# Designing a minibinder against a tail assembly chaperone

A glycine, with no side chain to cover its backbone, sits in a helix of our target, a tail assembly chaperone. Around it lie hydrophobic and acidic residues. The starting design, a 92-residue minibinder, lays its first helix across this site.

Target sequence: MAIAINLDDLRKKHPVAKTEFVLDGITFKVPAKLPMFVALKMGDEDALQDGLREWLGADQYELFSASDISTDEFQALFEALYGAGAGESVPSVS

Starting binder sequence: MSKLEEKLYLLMTSAFVLMFMFLHAEAKGEELSLSILKEIVKKLKKSKKKLVKIVKKLGGKLKKKAKKFIKKVKKTIKKVEKKIKEQEEELN

Predicted complex (target, then binder):
């Protein structure tokens, strides 16, 4: 009897694209594209922590939340990760 | 960090994400769906109302920073509303 399918092999063929950033010496991995539903959740101040947790995953969220990142740093991070072109961005808040 | 400053942080961060979603899509020439645009403007208006209340309790450089941020929020709301109107007219 042959094994019909190995889902682990399918997962290796279609990896989710990731990007990285470093904060306080820790490397974080997040989706290379900003998921729209996650971004909308982050856009509600009452759901910001839940949105961040979905963005980062539970383990990374705990490390990220401990970093005490400023609003200016968060904005620079998002521009670097998801901004348009080679550092060209929509008008910044800085 | 005071409780007021923490609330300001949460509001500014969340409102930034919404503005980034819209402005990023505009810069790339991508169109957000009408339902997403309506959610963005709804949440931005909610955040703006809360920010206006908080800024009255602030002083010094933090008050000036918050007022400048609120101006950007207001400007972005107008842009999103204009885009919504344009998309609704195309459907009709």
């Amino acid at each position: 009897m042959a094994i019909a399918i190995n889902l682990d092999d399918l997962r290796k063929k279609h990896p989710v694209a990731k990007t990285e950033f470093v904060l306080d010496g820790i490397t974080f991995k997040v989706p290379a594209k900003l998921p729209m539903f996650v971004a909308l959740k982050m856009g509600d101040e009452d759901a910001l922590q839940d949105g961040l947790r979905e963005w980062l995953g539970a383990d990374q969220y705990e490390l990220f939340s401990a970093s005490d990142i400023s609003t200016d740093e968060f904005q620079a991070l998002f521009e670097a990760l998801y901004g348009a072109g080679a550092g060209e961005s929509v008008p910044s808040v800085s | 960090m005071s409780k007021l400053e923490e609330k300001l942080y949460l509001l500014m961060t969340s409102a930034f994400v919404l503005m980034f979603m819209f402005l990023h899509a505009e810069a790339k020439g991508e169109e957000l769906s009408l339902s997403i645009l309506k959610e963005i403007v709804k949440k931005l208006k909610k955040s703006k109302k809360k920010l206006v209340k908080i800024v009255k309790k602030l002083g010094g450089k933090l008050k000036k920073k918050a007022k400048k941020f609120i101006k950007k929020v207001k400007k972005t709301i107008k842009k999103v509303e204009k885009k919504i109107k344009e998309q609704e007219e195309e459907l009709n």

All structures and binding changes here are computed by a model, and none is measured. Mutations are always in the binder, and each variant is built on and compared with the baseline, the best design so far.

## 1. V17E

What happens when glutamate replaces V17, which in helix 1 rests against target A39, M42 and F74?

Prediction: This variant is expected to be a much weaker binder, and the model cannot place it reliably. Burying a charge among hydrophobic side chains is probably too costly.

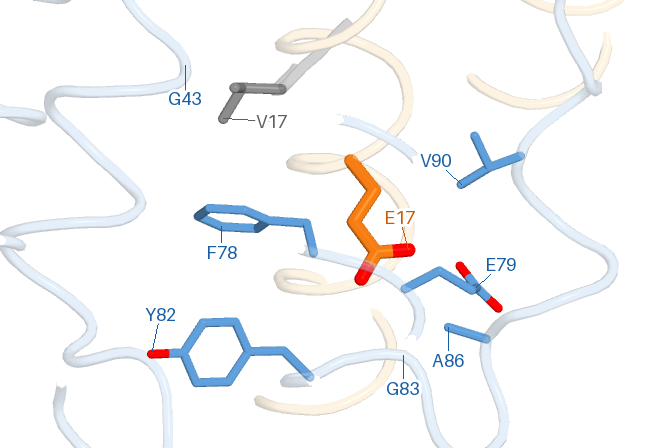
V17E with target G43, F78 and Y82; in close-ups the old side chain is gray, the new one orange and the target blue. Each close-up shows one of several predicted models, with close polar atoms joined by dashes; the description keeps to bonds found in a majority of the models.

## 2. F16N

F16, in helix 1, contacts target F74, Q75 and F78. How does asparagine compare?

Prediction: Weaker binding is expected. N16 hydrogen-bonds to target Q75 but leaves both phenylalanines, and binder V17 loses target F74. Even with a new hydrogen bond from binder T13 to target T71, polar contacts seem a poor substitute for aromatic packing.

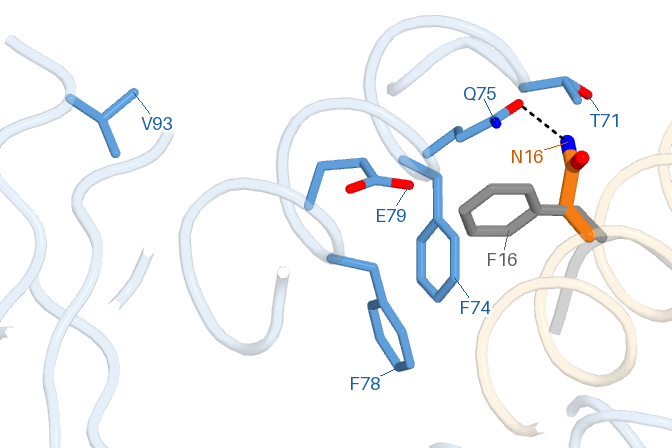
F16N with target F74, Q75 and F78.

## 3. L18F/K72F

L18, in helix 1, lies against target G43. K72, in helix 3, touches target V93 and hydrogen-bonds to the backbone of S92. What if both become phenylalanine?

Prediction: We expect a far weaker binder. F18 adds target L40 and F72 shifts to target S89, V90 and P91, but the hydrogen bonds from binder K72 and Y9 disappear. The rings may disturb the fit, though their effects cannot be separated.

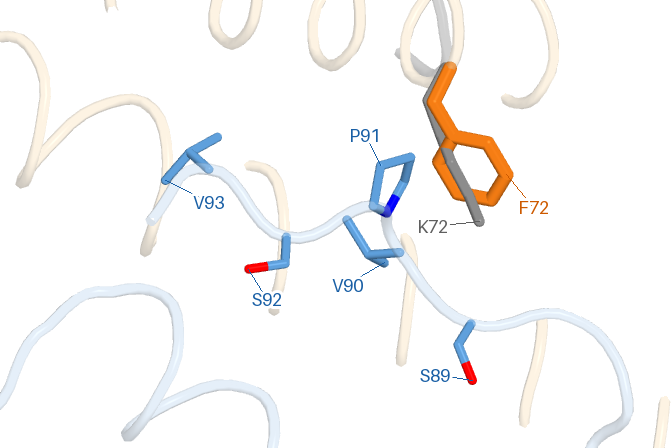
K72F with target S89 through V93.

## 4. F16S/M19I

In helix 1, F16 meets target F74, Q75 and F78, while M19 grazes target V93. What do serine and isoleucine do here?

Prediction: The pair is expected to weaken binding. S16 keeps only target Q75, and I19 makes no lasting contact. Lost aromatic packing is the likely cause, as with F16N, although M19I may contribute.

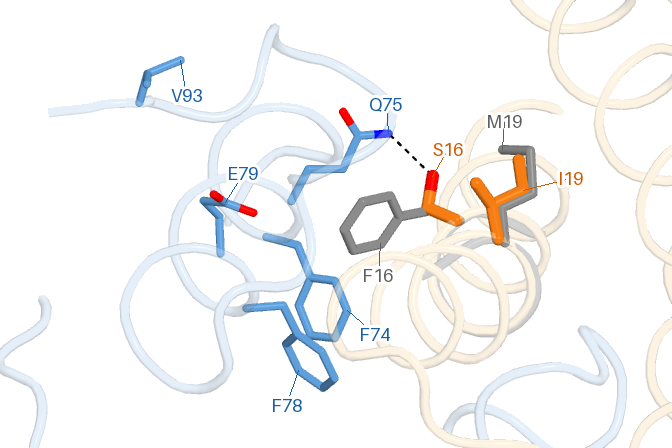
F16S/M19I with target F74, Q75, F78 and V93.

## 5. E39M

E39, in helix 2, only brushes target L40. How does methionine fare there?

Prediction: Binding is expected to stay about the same. M39 is just as loosely associated with target L40, so its hydrophobic side chain probably buries little.

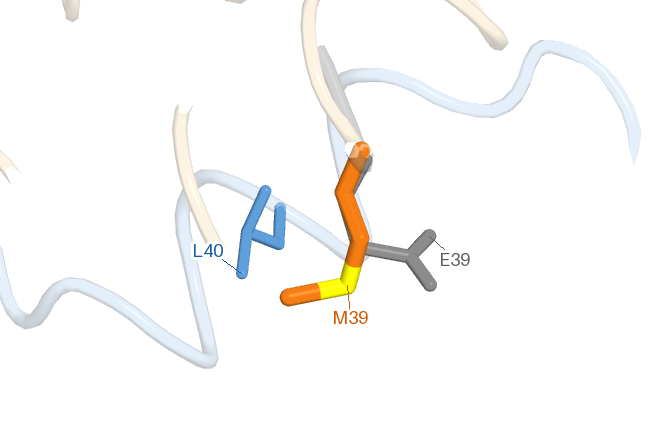
E39M with target L40.

## 6. I36F

I36, in helix 2, leans on target M36. What is the effect of an aromatic ring?

Prediction: A weaker binder is expected. F36 reaches target M36 and L40, while binder M21 trades target L40 for L34. The ring may displace its neighbour instead of filling empty space.

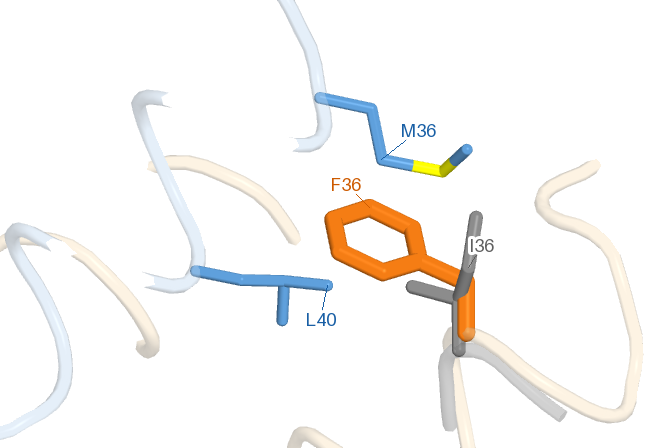
I36F with target M36 and L40.

## 7. M12T/I40T

M12, in helix 1, skims target T71, and I40, in helix 2, skims target L40. What if both become threonine?

Prediction: This variant is expected to bind more weakly. Both contacts stay marginal. Binder L18 gains target L40, but binder K65 loses its salt bridge to target D72. The cost may be indirect, and neither mutation is tested alone.

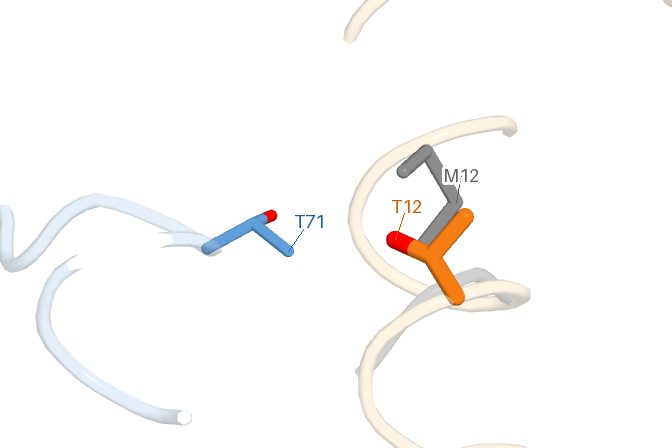
M12T with target T71.

## 8. Y9L/M21Q

In helix 1, Y9 hydrogen-bonds to the backbone of target I69 and touches S70 and T71, while M21 nestles against target M36, A39 and L40. How do leucine and glutamine compare?

Prediction: Much weaker binding is expected. L9 cannot form a side-chain hydrogen bond and hardly reaches target T71, and polar Q21 keeps only target L40. Either loss could be responsible.

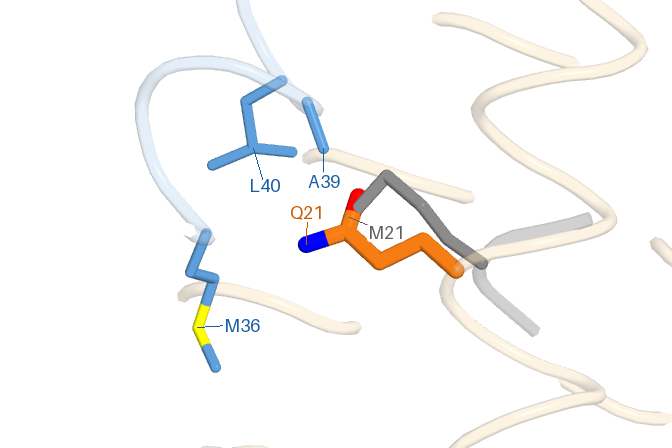
M21Q with target M36, A39 and L40.

## 9. I36S/K46L

In helix 2, I36 contacts target M36, and K46 has no consistent partner. What follows from serine and leucine at these positions?

Prediction: The result is expected to be a far weaker binder. S36 still touches target M36, L46 finds no partner, and binder E39 gains target L40. These contacts do not explain so large a drop.

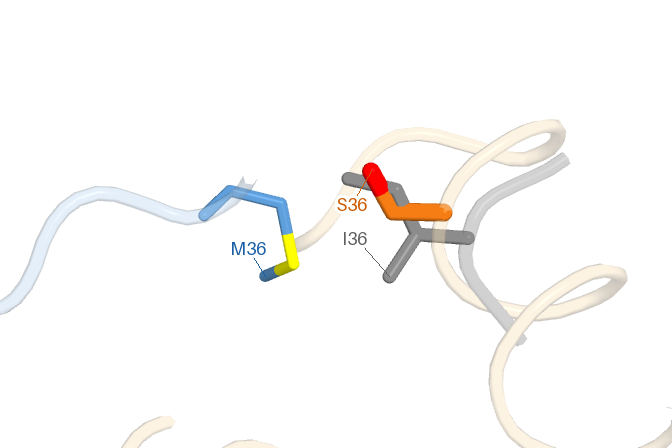
I36S with target M36.

## 10. L18W

L18 faces target G43 from helix 1. How does tryptophan behave opposite this glycine?

Prediction: Binding is expected to weaken greatly, and no dependable arrangement of the complex emerges. The glycine lets the helices approach closely, probably leaving too little room for a large ring. L18F/K72F fits that reading.

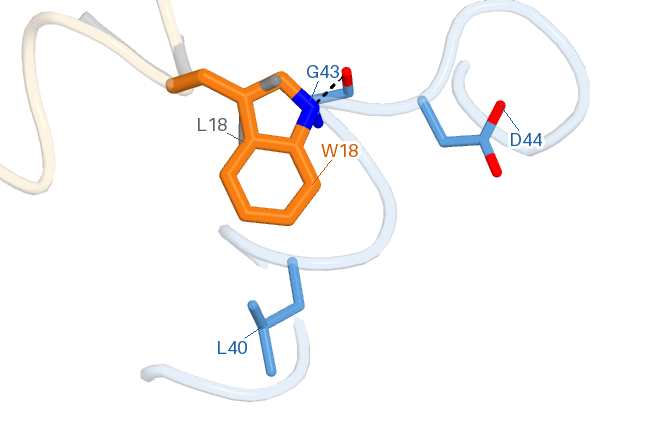
L18W with target L40, G43 and D44.

## 11. V17L

V17 sits against target A39, M42 and F74. What does leucine, also hydrophobic but slightly longer, change?

Prediction: We expect a much weaker binder. L17 exchanges target A39 for F78. Binder K7 gains a salt bridge to target E45, but binder Y9 loses target I69 and S70, and binder I36 loses target M36. The extra length probably shifts the whole binder, so shape seems to matter alongside hydrophobicity.

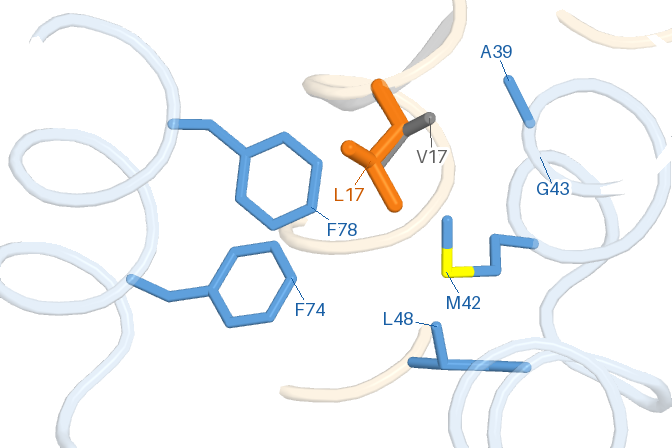
V17L with target A39, M42, F74 and F78.

## 12. S14A

S14, in helix 1, tucks against target G43, D44 and E45. What happens without its hydroxyl group?

Prediction: The alanine variant is expected to be a weaker binder. It touches the same residues, so the contacts offer no explanation. A small polar group may simply suit this acidic loop better.

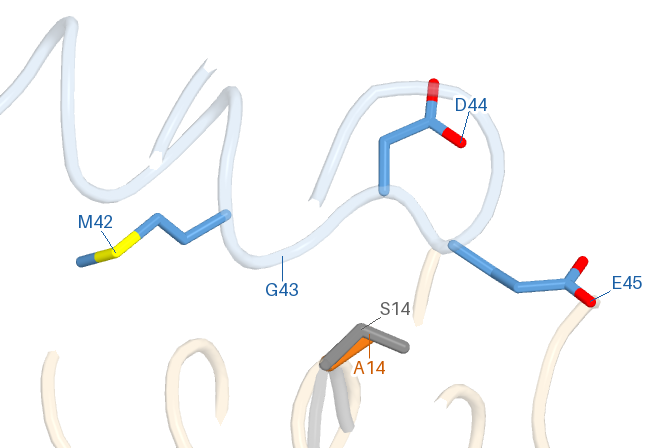
S14A with target G43, D44 and E45.

## 13. S14Y

How does tyrosine compare with S14 beside target G43, D44 and E45?

Prediction: A large loss of binding is expected, and the model settles on no convincing complex. Tyrosine retains a hydroxyl, but its ring is probably too bulky for this close approach.

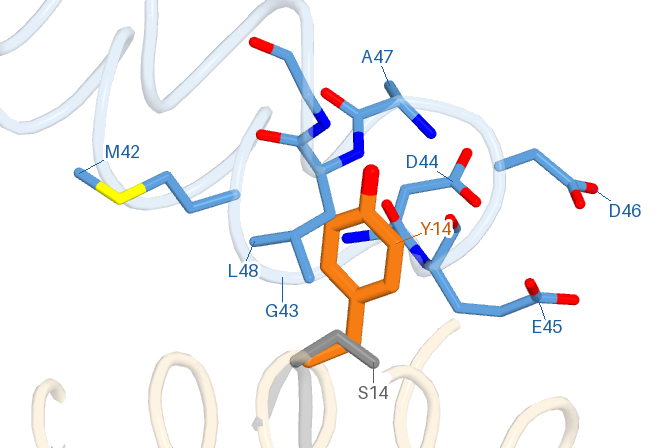
S14Y laid onto the baseline's pose, with target M42 through Q49.

## 14. L23M/H24I

In helix 1, L23 grazes target V90 and P91, while H24 touches target G83 and hydrogen-bonds to the backbone of Y82. What do methionine and isoleucine bring?

Prediction: Little change in binding is expected. M23 has no regular partner, and I24 keeps target G83 without the hydrogen bond. That bond appears dispensable, unless the mutations offset each other.

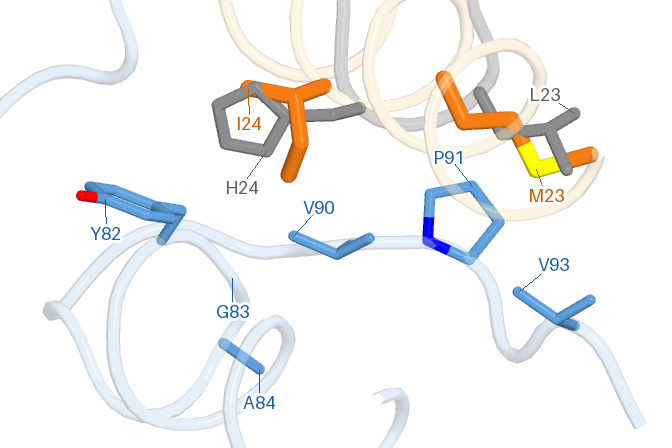
L23M/H24I with target Y82, G83, V90 and P91.

## 15. F16N/F20R

F16 contacts target F74, Q75 and F78. One turn along, F20 spans target L34, F78, E79, Y82 and G83. What if they become asparagine and arginine?

Prediction: This pair is expected to bind far more weakly. N16 touches only target Q75, and R20 gives up its packing for a salt bridge to target E79. Binder L18 and H24 gain some packing. Since F16N alone costs less, arginine probably adds to the loss by leaving hydrophobic surface uncovered.

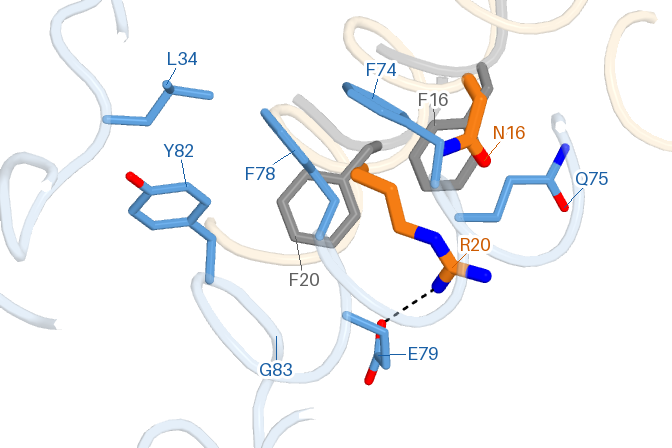
F16N/F20R with target F74, Q75, F78, E79 and Y82.

## 16. L11Y

L11, in helix 1, rests on target E45. How does tyrosine fare in its place?

Prediction: A much weaker binder is expected. Y11 still touches target E45, while binder Y9 loses its hydrogen bond to target I69. The ring may nudge the helix, but the contacts leave the size of the drop unexplained.

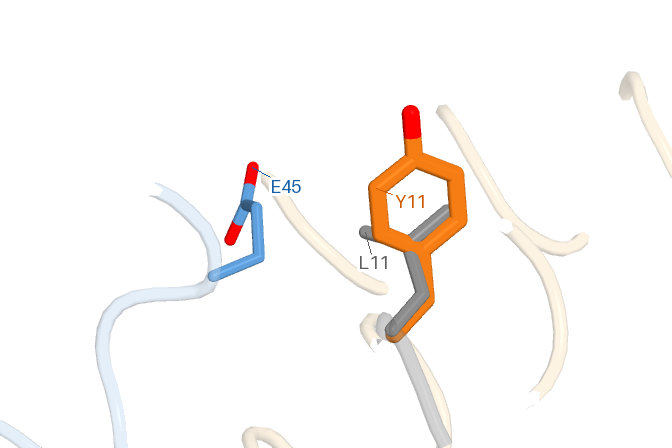
L11Y with target E45.

## 17. H24R

H24 touches target G83 and hydrogen-bonds to the backbone of Y82. What does arginine do here?

Prediction: This variant is expected to be a stronger binder, and it becomes the baseline. R24 keeps the hydrogen bond but loses the G83 contact, and binder K28 now reaches target A84. A long, flexible hydrogen-bond donor may suit the exposed backbone where this target helix ends.

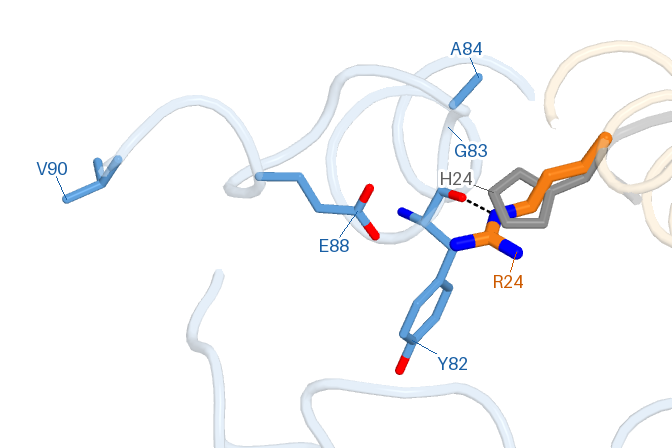
H24R with target Y82, G83 and A84.

## 18. F20M

In the baseline carrying H24R, F20 contacts target F78, E79, Y82 and G83. How does methionine compare?

Prediction: Binding is expected to be weaker. M20 retains only target G83. Binder M12 and R24 gain target T71 and G83 respectively, while binder F16 loses target F74. The flexible chain's failure to engage target F78 and Y82 is a plausible cause.

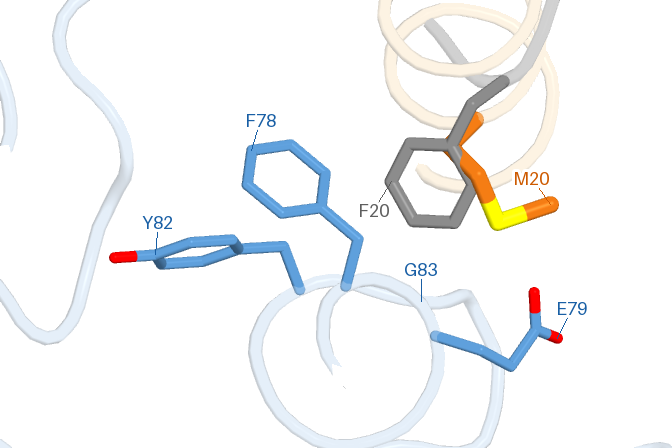
F20M with target F78, E79, Y82 and G83.

## 19. Y9H/F20V

Y9 hydrogen-bonds to the backbone of target I69 and touches S70 and T71, while F20 covers target F78, E79, Y82 and G83. What happens with histidine and valine?

Prediction: We expect a stronger binder, and both mutations join the baseline. H9 hydrogen-bonds to target T71, and V20 keeps target F78 and Y82. Binder M12 gains target T71 and a backbone hydrogen bond to Q75. Binder F16 swaps target F74 for E79, and binder M21 loses target L40. The smaller side chains may let helix 1 settle differently, though neither can be credited alone.

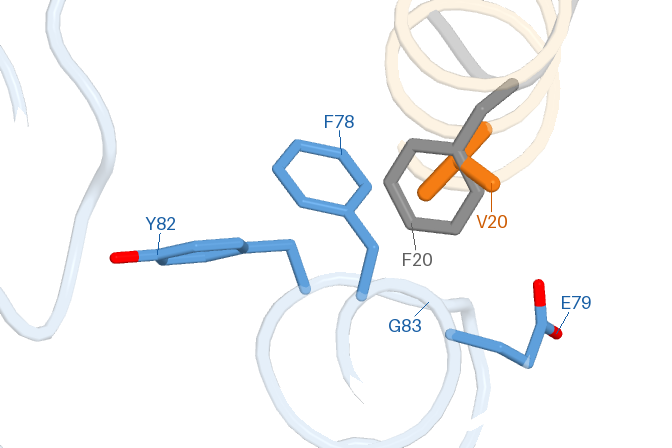
F20V with target F78, E79, Y82 and G83.

## The final design

The best design carries Y9H/F20V/H24R. It is expected to be a much stronger binder than the starting design, and its interface is modelled with confidence.

Final binder sequence: MSKLEEKLHLLMTSAFVLMVMFLRAEAKGEELSLSILKEIVKKLKKSKKKLVKIVKKLGGKLKKKAKKFIKKVKKTIKKVEKKIKEQEEELN

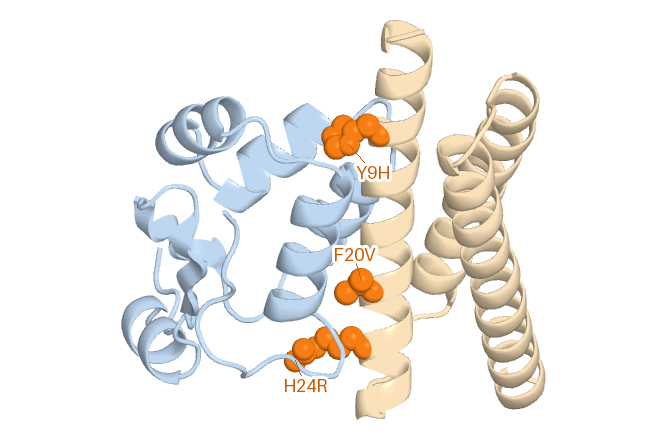
The final complex, with the target pale blue, the binder pale orange and side chains that differ from the start as orange spheres.

## What this target wants from a binder

The predictions favor a closely fitted helix 1 with a hydrophobic middle. They prefer binder V17 against target A39, M42, F74 and F78, and aromatic F16 beside target F78. Position 20 does best when it engages target F78 and Y82, which valine manages alongside H9. Binder M21 and I36 cover the patch around target L34, M36 and A39, although M21 is never changed alone.

Near target G43 and E45, the predictions favor small, polar S14 and leucines at 11 and 18. Toward the ends of the helix they favor hydrogen bonding, with H9 at target T71 and R24 at the backbone around target Y82 and G83. In the final model, binder K43, K46 and K50 pair with the target's acidic D44 to D46 loop, and binder K65 with target D72, though no variant isolates these salt bridges.

The changes to avoid, on these predictions, are aromatic rings at 11, 14, 18 and 36, extra length or charge at 17, small polar residues at 16, and methionine or probably arginine at 20.